Engineer: The target is AcpK, an acyl carrier protein of polyketide biosynthesis in Bacillus subtilis: MDKQRIFEVLITNICEVLPELDGHRFEPEDQLVELGADSVDRAEIITMVLEDLSLKIPRIELSGVKNIGELAEVLYDKVQSA

The starting design is an antibody Fv: VH: QVQLQESGPGLVKPSETLSLTCTVSGSSLSLLRIHWVRQPPGKGLEGLGVITTRGNTYYNSALMSRVTISKDNSKSQVSLKMSSLTAADTAVYYCARYEIPYGLGVWGQGTTVTVSS VL: DIQMTQSPSSLSASLGDRVTISCSASQGIDDNLNWYQQKPDGTVKLLIYYASDLQSGVPSRFSGSGSGTDYTLTISSLQPEDIATYYCQQARSRSVTFGGGTKLEIK

A model of the two together, with the target as the first chain:
């Protein structure tokens, strides 16, 4: 699974949790907090993404990312290592 | 290289229920958002509804009382059921994969349904 | 549902012509507007997404523009393979709707 496909999985799950974002044009610089995701939303998005990618890693391994582009990069690295 | 193939009866009678299947290959269905779209002879494309990756459904408001979309991820199948058929439901029925942000990028061949007594 | 009005319903043009097709939505759709080409054999292909972004593999003679409720598909120099019916489609709601189509023929 390449980086673009992982980014698409990520934005699809963002839209599942926050349906109002279906028409939003996502950019790598977007931040989940600024898109309106509270802490419960962010946890749900991450959980769903990890499930879709078949990644069994603690969410702490995704800490420290600033935006959805960085999140997708970390996810890509974890998929390659699995 | 997601591929979609529609299947179902070619001829059905008025008042009966149409049952169509979209079989998905090249990806897990759990990752895909799937639409049903139809086209009556000589007419335009009409969206019927969508089932999301998580199984949520949204329908064309004019048809929502008669249309049900469901899926079975383990069989890689999406189903369309449409009740109370009339001649106006004669059409080619497509399933298509919606990708955010691209839209309906992958279409099945379509299956022709004729509603006739 | 959001109604899409497409014009003209049919169009005849010569090879090399600039062709313009219009699409109007019953409410603002925030550039959530896609364009599709349907060949005579029934095959449907995405051309333009998000009003103006060209899908991979689509020739650069195709372009999209517009905002709010009013959108346009342009073919800058008509080619023989462009004989098709063109549809706009809004994706502002998950219950997507299509315009009525524009059948394009070569004179």
């Amino acid at each position: 699974m390449d980086k673009q496909r992982i980014f698409e999985v990520l934005i699809t799950n963002i839209c599942e949790v926050l349906p109002e974002l279906d028409g939003h044009r996502f950019e790598p610089e977007d931040q989940l907090v600024e898109l309106g995701a509270d802490s419960v939303d962010r946890a749900e998005i991450i959980t769903m993404v990890l499930e879709d990618l078949s990644l069994k890693i603690p969410r702490i391994e995704l800490s420290g990312v600033k935006n959805i582009g960085e999140l997708a990069e970390v996810l890509y690295d974890k998929v390659q290592s699995a | 290289q997601v591929q979609l193939q529609e299947s179902g009866p070619g001829l059905v009678k008025p008042s009966e229920t149409l049952s169509l299947t979209c079989t998905v290959s090249g990806s897990s269905l759990s990752l895909l958002r799937i639409h049903w779209v139809r086209q009556p002879p000589g007419k335009g494309l009409e969206g019927l509804g969508v089932i999301t990756t998580r199984g949520n459904t949204y329908y064309n408001s004019a048809l929502m009382s008669r249309v049900t979309i469901s899926k079975d991820n383990s069989k890689s199948q999406v189903s369309l059921k449409m009740s109370s058929l009339t001649a106006a439901d004669t059409a080619v029925y497509y399933c298509a994969r919606y990708e955010i942000p691209y839209g309906l990028g992958v279409w099945g061949q379509g299956t022709t349904v004729t509603v006739s007594s | 549902d959001i109604q899409m009005t497409q014009s003209p319903s049919s169009l005849s043009a010569s090879l090399g012509d600039r062709v313009t097709i219009s699409c109007s939505a019953s409410q603002g759709i925030d550039d959530n507007l896609n364009w599709y080409q349907q060949k005579p054999d029934g095959t449907v292909k995405l051309l333009i997404y998000y009003a103006s972004d060209l899908q991979s593999g689509v020739p650069s003679r195709f372009s999209g523009s517009g905002s709010g409720t009013d959108y346009t598909l342009t073919i800058s120099s008509l080619q023989p393979e462009d004989i098709a019916t063109y549809y706009c489609q809004q994706a502002r709601s998950r219950s997507v709707t299509f315009g009525g189509g524009t059948k394009l023929e070569i004179k």

How does it sit, numbering each chain sequentially?

Analyst: All structures and binding outcomes here are computational estimates, and none has been measured. Heavy-chain Arg54 in CDR-H2 forms a salt bridge with target Asp52, while its neighbours Thr52 and Thr53 hydrogen-bond to target Glu16. In CDR-H3, Ile100 rests against target Ile11 and Cys15. Light-chain Arg94 and Asp53 pair with Asp22 and Arg25, respectively, in a target loop.

Engineer: Would heavy-chain T52N and R54Y with light-chain Y50H be worth keeping?

Analyst: No, predicted binding declines sharply. Heavy-chain Arg54 reaches target Asn13, Glu16, Met48 and Asp52, and tyrosine cannot supply its charge. The edits also replace heavy-chain Thr52, bonded to target Glu16, and light-chain Tyr50, lying against target Arg25. The variant has no reliable pose, so I cannot divide the blame.

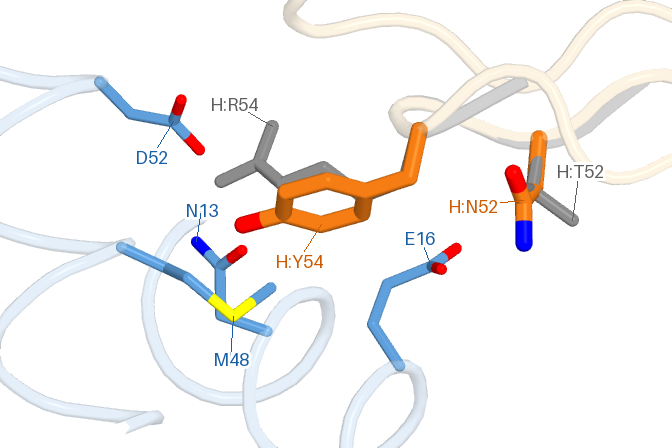
Heavy-chain R54Y and T52N overlaid on the earlier pose, with old side chains gray, new ones orange, and target Asn13, Glu16, Met48 and Asp52 blue. Throughout, dashed lines are the polar contacts of just the one model drawn; the description keeps to bonds found in a majority of the models.

Engineer: How does heavy-chain I100Q with light-chain Y50F and D53G stack up against the start?

Analyst: Far behind it in the predictions. Glutamine puts a polar group where isoleucine meets target Ile11 and Cys15, glycine removes the charge paired with target Arg25, and phenylalanine drops a hydroxyl from the ring beside that arginine. Any could matter, but the new contacts are too uncertain to read.

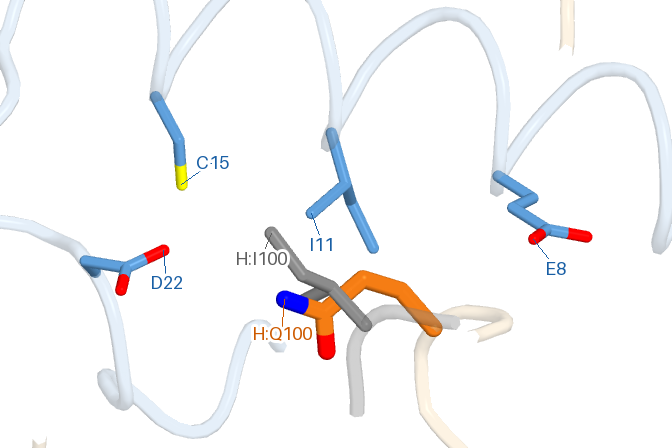
Heavy-chain I100Q with target Glu8, Ile11, Cys15 and Asp22.

Engineer: Evaluate heavy-chain T52H and P101L with light-chain D53E and V96I.

Analyst: This variant is predicted to outperform the start and becomes the best design so far. Heavy-chain Pro101 only grazes target Ile11, whereas leucine packs against Phe7 and Ile11 and makes a backbone hydrogen bond to Glu8. Heavy-chain His52 keeps the bond to target Glu16, light-chain Glu53 keeps the bridge to target Arg25, and both add packing. Light-chain position 96 makes no lasting contact either way. Covering the hydrophobic patch is a plausible reason, though no edit is isolated.

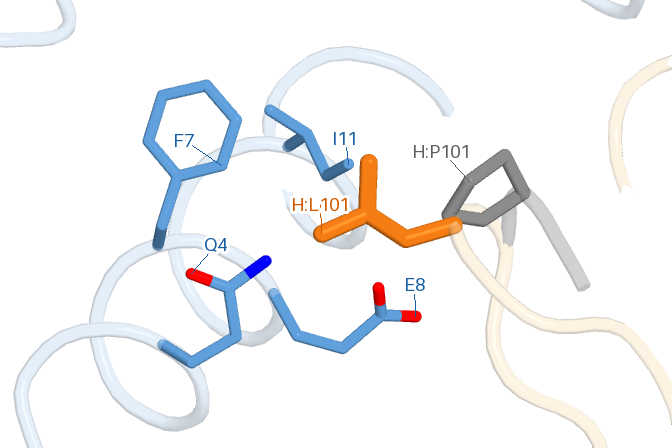
Heavy-chain P101L with target Gln4, Phe7, Glu8 and Ile11.

Engineer: On that background, are heavy-chain R54E, E99D, I100S and Y102M worth adopting?

Analyst: No, computed binding falls steeply, and no dependable pose emerges. R54E reverses the charge facing target Asp52, and I100S shrinks the side chain covering target Ile11, Thr12 and Cys15. E99D shortens the partner of target Arg5, while Y102M replaces a residue hydrogen-bonded to target Gln4. Several losses may add up.

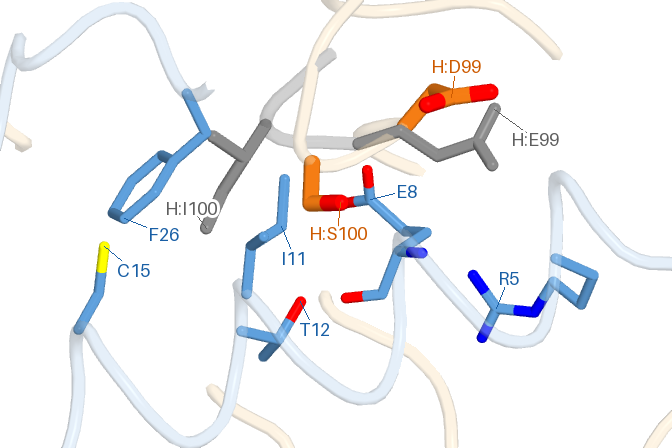
Heavy-chain I100S and E99D overlaid on the earlier pose, with target Arg5, Glu8, Ile11, Thr12, Cys15 and Phe26.

Engineer: How does heavy-chain R54H alone compare with the best design so far?

Analyst: It is predicted to land far behind. Arginine hydrogen-bonds to target Asn13 and the Met48 backbone, packs against Met48 and pairs with Asp52. Histidine is shorter and mostly neutral, so it probably cannot span that network, although the variant cannot be placed with confidence.

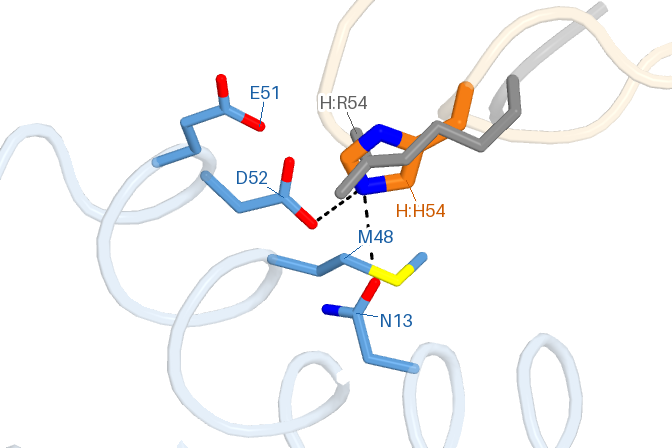
Heavy-chain R54H with target Asn13, Met48, Glu51 and Asp52.

Engineer: Assess heavy-chain R54G.

Analyst: It is expected to underperform by a wide margin. Glycine loses all of arginine's contacts and merely brushes target Glu16. The binder shifts, and heavy-chain Arg33 loses its salt bridge to that glutamate. This suggests that Arg54, which stays, helps position the whole antibody.

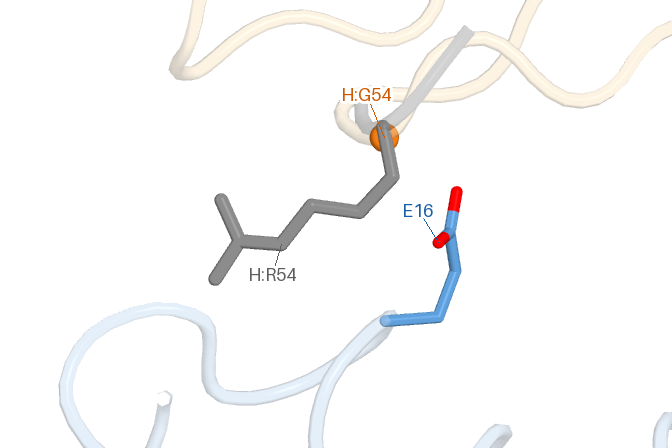
Heavy-chain R54G near target Glu16, with the old binder overlaid on the new pose.

Engineer: If heavy-chain S27D were adopted, would it be worth keeping?

Analyst: Yes, predicted binding improves, and the edit is carried forward. This CDR-H1 serine has no stable partner, while aspartate forms a salt bridge with target Arg5. Contacts around CDR-H3 also rearrange, and light-chain Arg94 gains a bond to the target's Cys15 backbone, but the new charge pair is the simplest explanation.

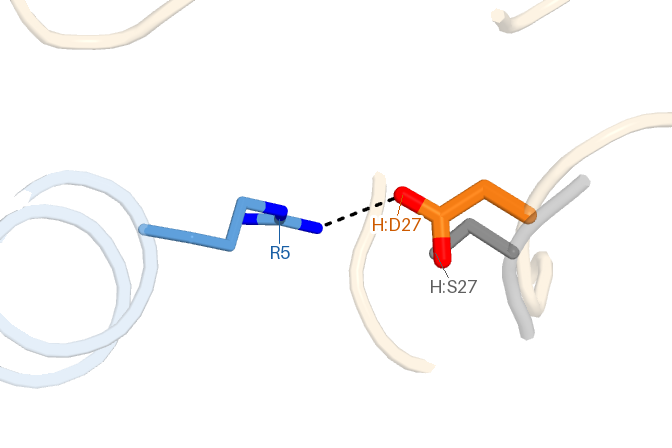
Heavy-chain S27D with target Arg5.

Engineer: Where do heavy-chain D27S and L31H with light-chain S93I stand?

Analyst: Far behind the best design so far, as modelled. Serine gives up the bridge to target Arg5. Heavy-chain Leu31 packs against target Asp52, whereas histidine only skims Glu51 and Asp52. Light-chain position 93 has no lasting contact before or after. The pose moves and heavy-chain Arg54 loses its hydrogen bonds to target Asn13 and Met48, so the damage seems to spread beyond the edited sites.

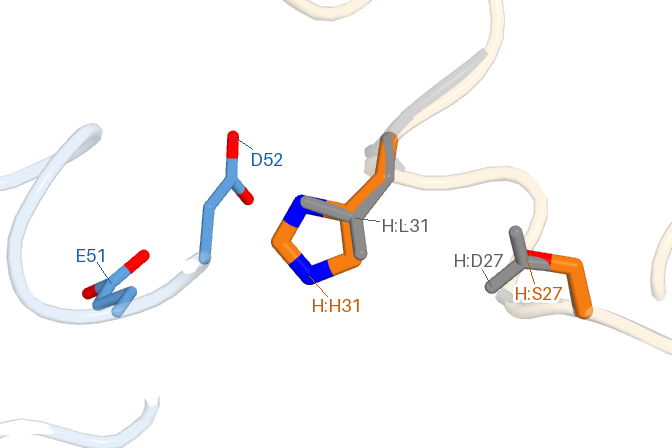
Heavy-chain L31H and D27S with target Glu51 and Asp52, the old binder overlaid on the new pose.

Engineer: Evaluate heavy-chain D27S, H52S and L101P together.

Analyst: They are predicted to underperform. Serine at position 52 still hydrogen-bonds to target Glu16, though without histidine's packing. The bridge to target Arg5 disappears, and proline gives up leucine's contacts with target Phe7, Glu8 and Ile11. Those last two edits look the likelier causes.

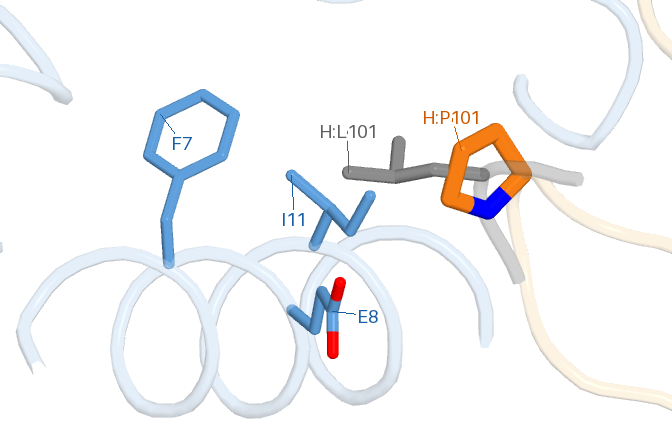
Heavy-chain L101P with target Phe7, Glu8 and Ile11.

Engineer: Would heavy-chain S28P, H52T and E99F be worth keeping?

Analyst: Yes, computed binding improves, making this the best design so far. Threonine bonds to and packs against target Glu16 just as histidine does, and position 28 remains without a steady partner. Heavy-chain Glu99 has no persistent contact by this stage, and phenylalanine only grazes target Glu8. Elsewhere, heavy-chain Arg33 switches from target Glu16 to Asp22. Removing a negative charge near target Glu8 may help, but the contacts do not clearly explain the gain.

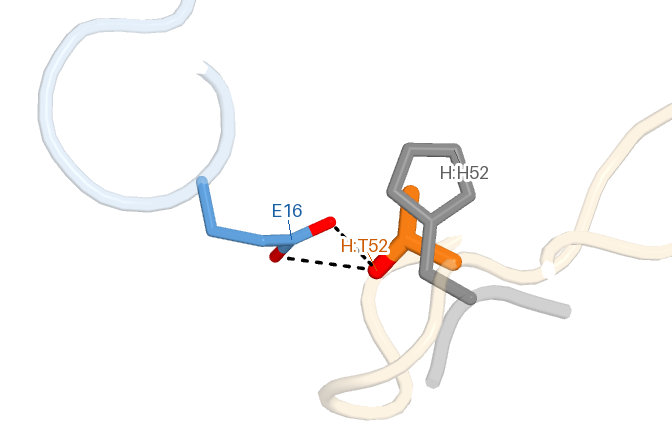
Heavy-chain H52T with target Glu16.

Engineer: How do heavy-chain R97Y and L101I with light-chain R92N stack up against that?

Analyst: Behind it, by prediction. Tyrosine hydrogen-bonds to target Arg5 and removes a like charge beside it, but sacrifices a salt bridge with target Glu8. Isoleucine still meets target Phe7 but loses Ile11, and asparagine drops a faint contact with target Asp22. The lost bridge and reduced packing may outweigh the new contacts.

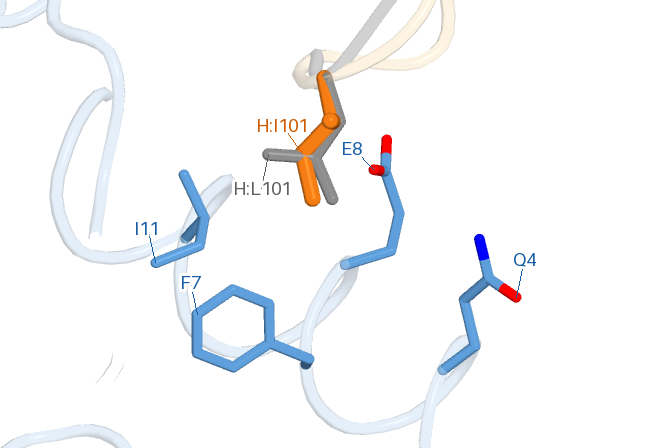
Heavy-chain L101I with target Gln4, Phe7, Glu8 and Ile11.

Engineer: Assess heavy-chain D27E.

Analyst: It is expected to match the best design so far, so aspartate stays. Glutamate keeps the salt bridge with target Arg5 and adds some packing. The negative charge appears to matter more than the length of the side chain.

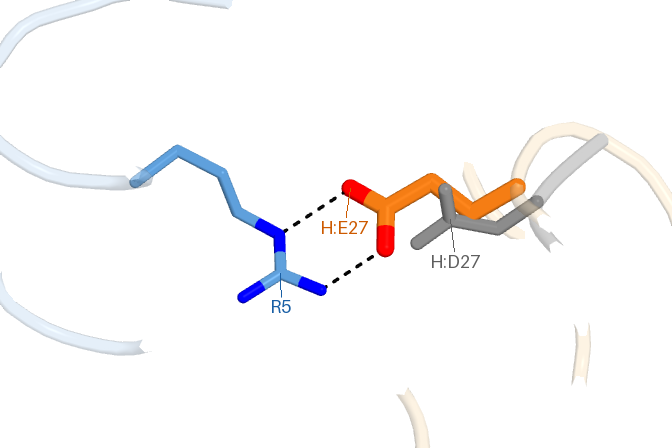
Heavy-chain D27E with target Arg5.

Engineer: Is light-chain R92K worth adopting?

Analyst: Not especially; predicted binding barely changes, and arginine stays. Both positive side chains only brush target Asp22, consistent with a peripheral role. Heavy-chain Asn56 gains a hydrogen bond to target Glu16, with no evident benefit.

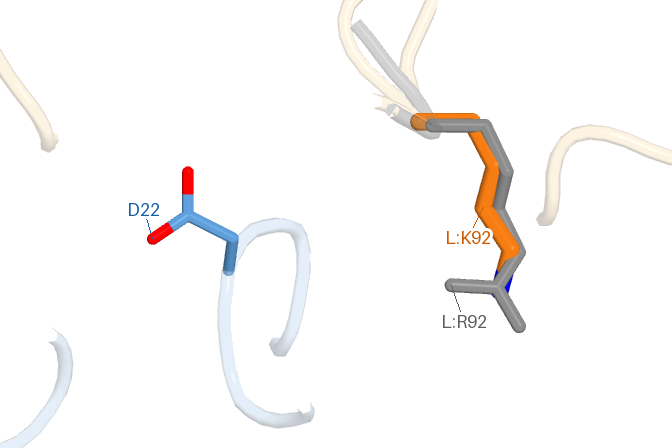
Light-chain R92K with target Asp22.

Engineer: How do heavy-chain T53V, F99L, I100L and L101R compare?

Analyst: They are predicted to trail the best design so far. Valine adds target Glu16 to its contact with Thr12, and position 99 still just grazes target Glu8. Leucine at 100 adds target Thr12 to Ile11 and Cys15. Arginine at 101 still lies against target Phe7 and Ile11, but brings a charge to a hydrophobic patch. That mismatch may contribute, as may the loss of the bridge between heavy-chain Arg97 and target Glu8.

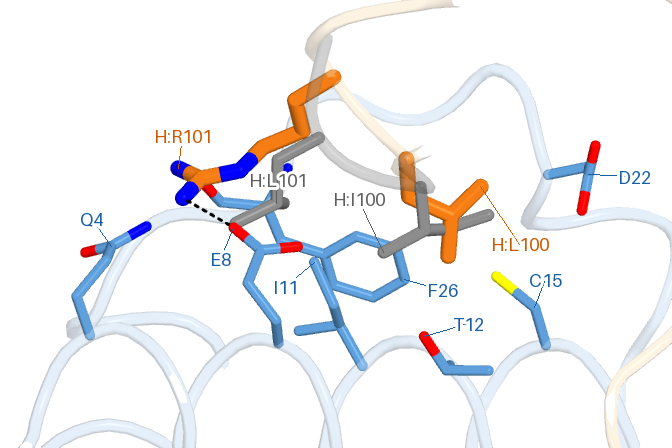
Heavy-chain I100L and L101R with target Gln4, Glu8, Ile11, Thr12, Cys15, Asp22 and Phe26.

Engineer: Evaluate heavy-chain L31M, N56R and F99T.

Analyst: This variant is modelled to underperform. Methionine keeps the packing against target Asp52. Arginine turns a faint contact with target Glu16 into a salt bridge and a bond to its backbone, and threonine sits more firmly against target Glu8 than phenylalanine does. Heavy-chain Thr53 loses its packing on target Thr12, but the contacts mostly increase and leave the decline unexplained.

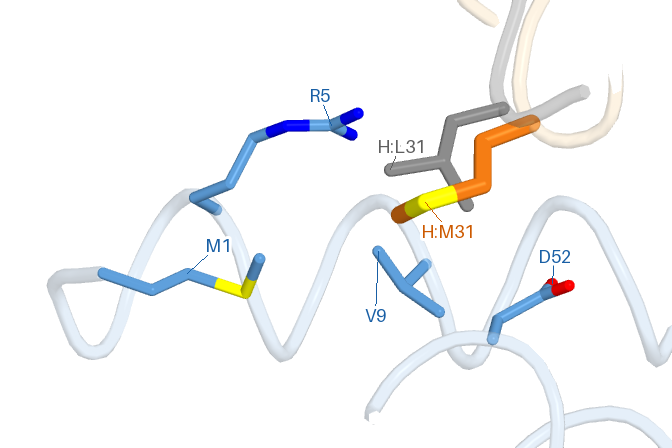
Heavy-chain L31M with target Met1, Arg5, Val9 and Asp52.

Engineer: Which design is best overall?

Analyst: The one that differs from the start by heavy-chain S27D, S28P, E99F and P101L and light-chain D53E and V96I. It is predicted to bind far better than the start, with a confidently modelled interface. Its sequence is: VH: QVQLQESGPGLVKPSETLSLTCTVSGDPLSLLRIHWVRQPPGKGLEGLGVITTRGNTYYNSALMSRVTISKDNSKSQVSLKMSSLTAADTAVYYCARYFILYGLGVWGQGTTVTVSS VL: DIQMTQSPSSLSASLGDRVTISCSASQGIDDNLNWYQQKPDGTVKLLIYYASELQSGVPSRFSGSGSGTDYTLTISSLQPEDIATYYCQQARSRSITFGGGTKLEIK

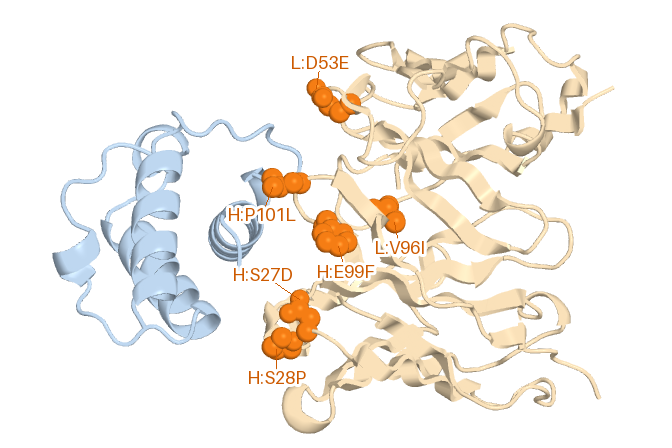
The whole final complex, with the target pale blue, the binder pale orange and side chains that differ from the start as orange spheres.

Engineer: What does this target want from a binder?

Analyst: The predictions most clearly favor arginine at heavy-chain 54, spanning target Asn13, Met48 and Asp52, and either acidic residue at heavy-chain 27, facing target Arg5. Single edits support both.

Combined edits suggest hydrophobic heavy-chain Ile100 and Leu101 over target Phe7, Ile11 and Cys15, heavy-chain Leu31 against target Asp52, and heavy-chain Arg97 paired with target Glu8. Heavy-chain 52 accommodates threonine or histidine as a hydrogen-bond partner for target Glu16. On the target's loop, the favored design sets light-chain Tyr50 and Glu53 against Arg25, and light-chain Arg94 and heavy-chain Arg33 against Asp22.

The predictions argue against replacing heavy-chain Arg54 or removing the acid facing target Arg5 and, more tentatively, against putting polar or charged side chains on the hydrophobic patch. Extra contacts alone do not ensure better predicted binding.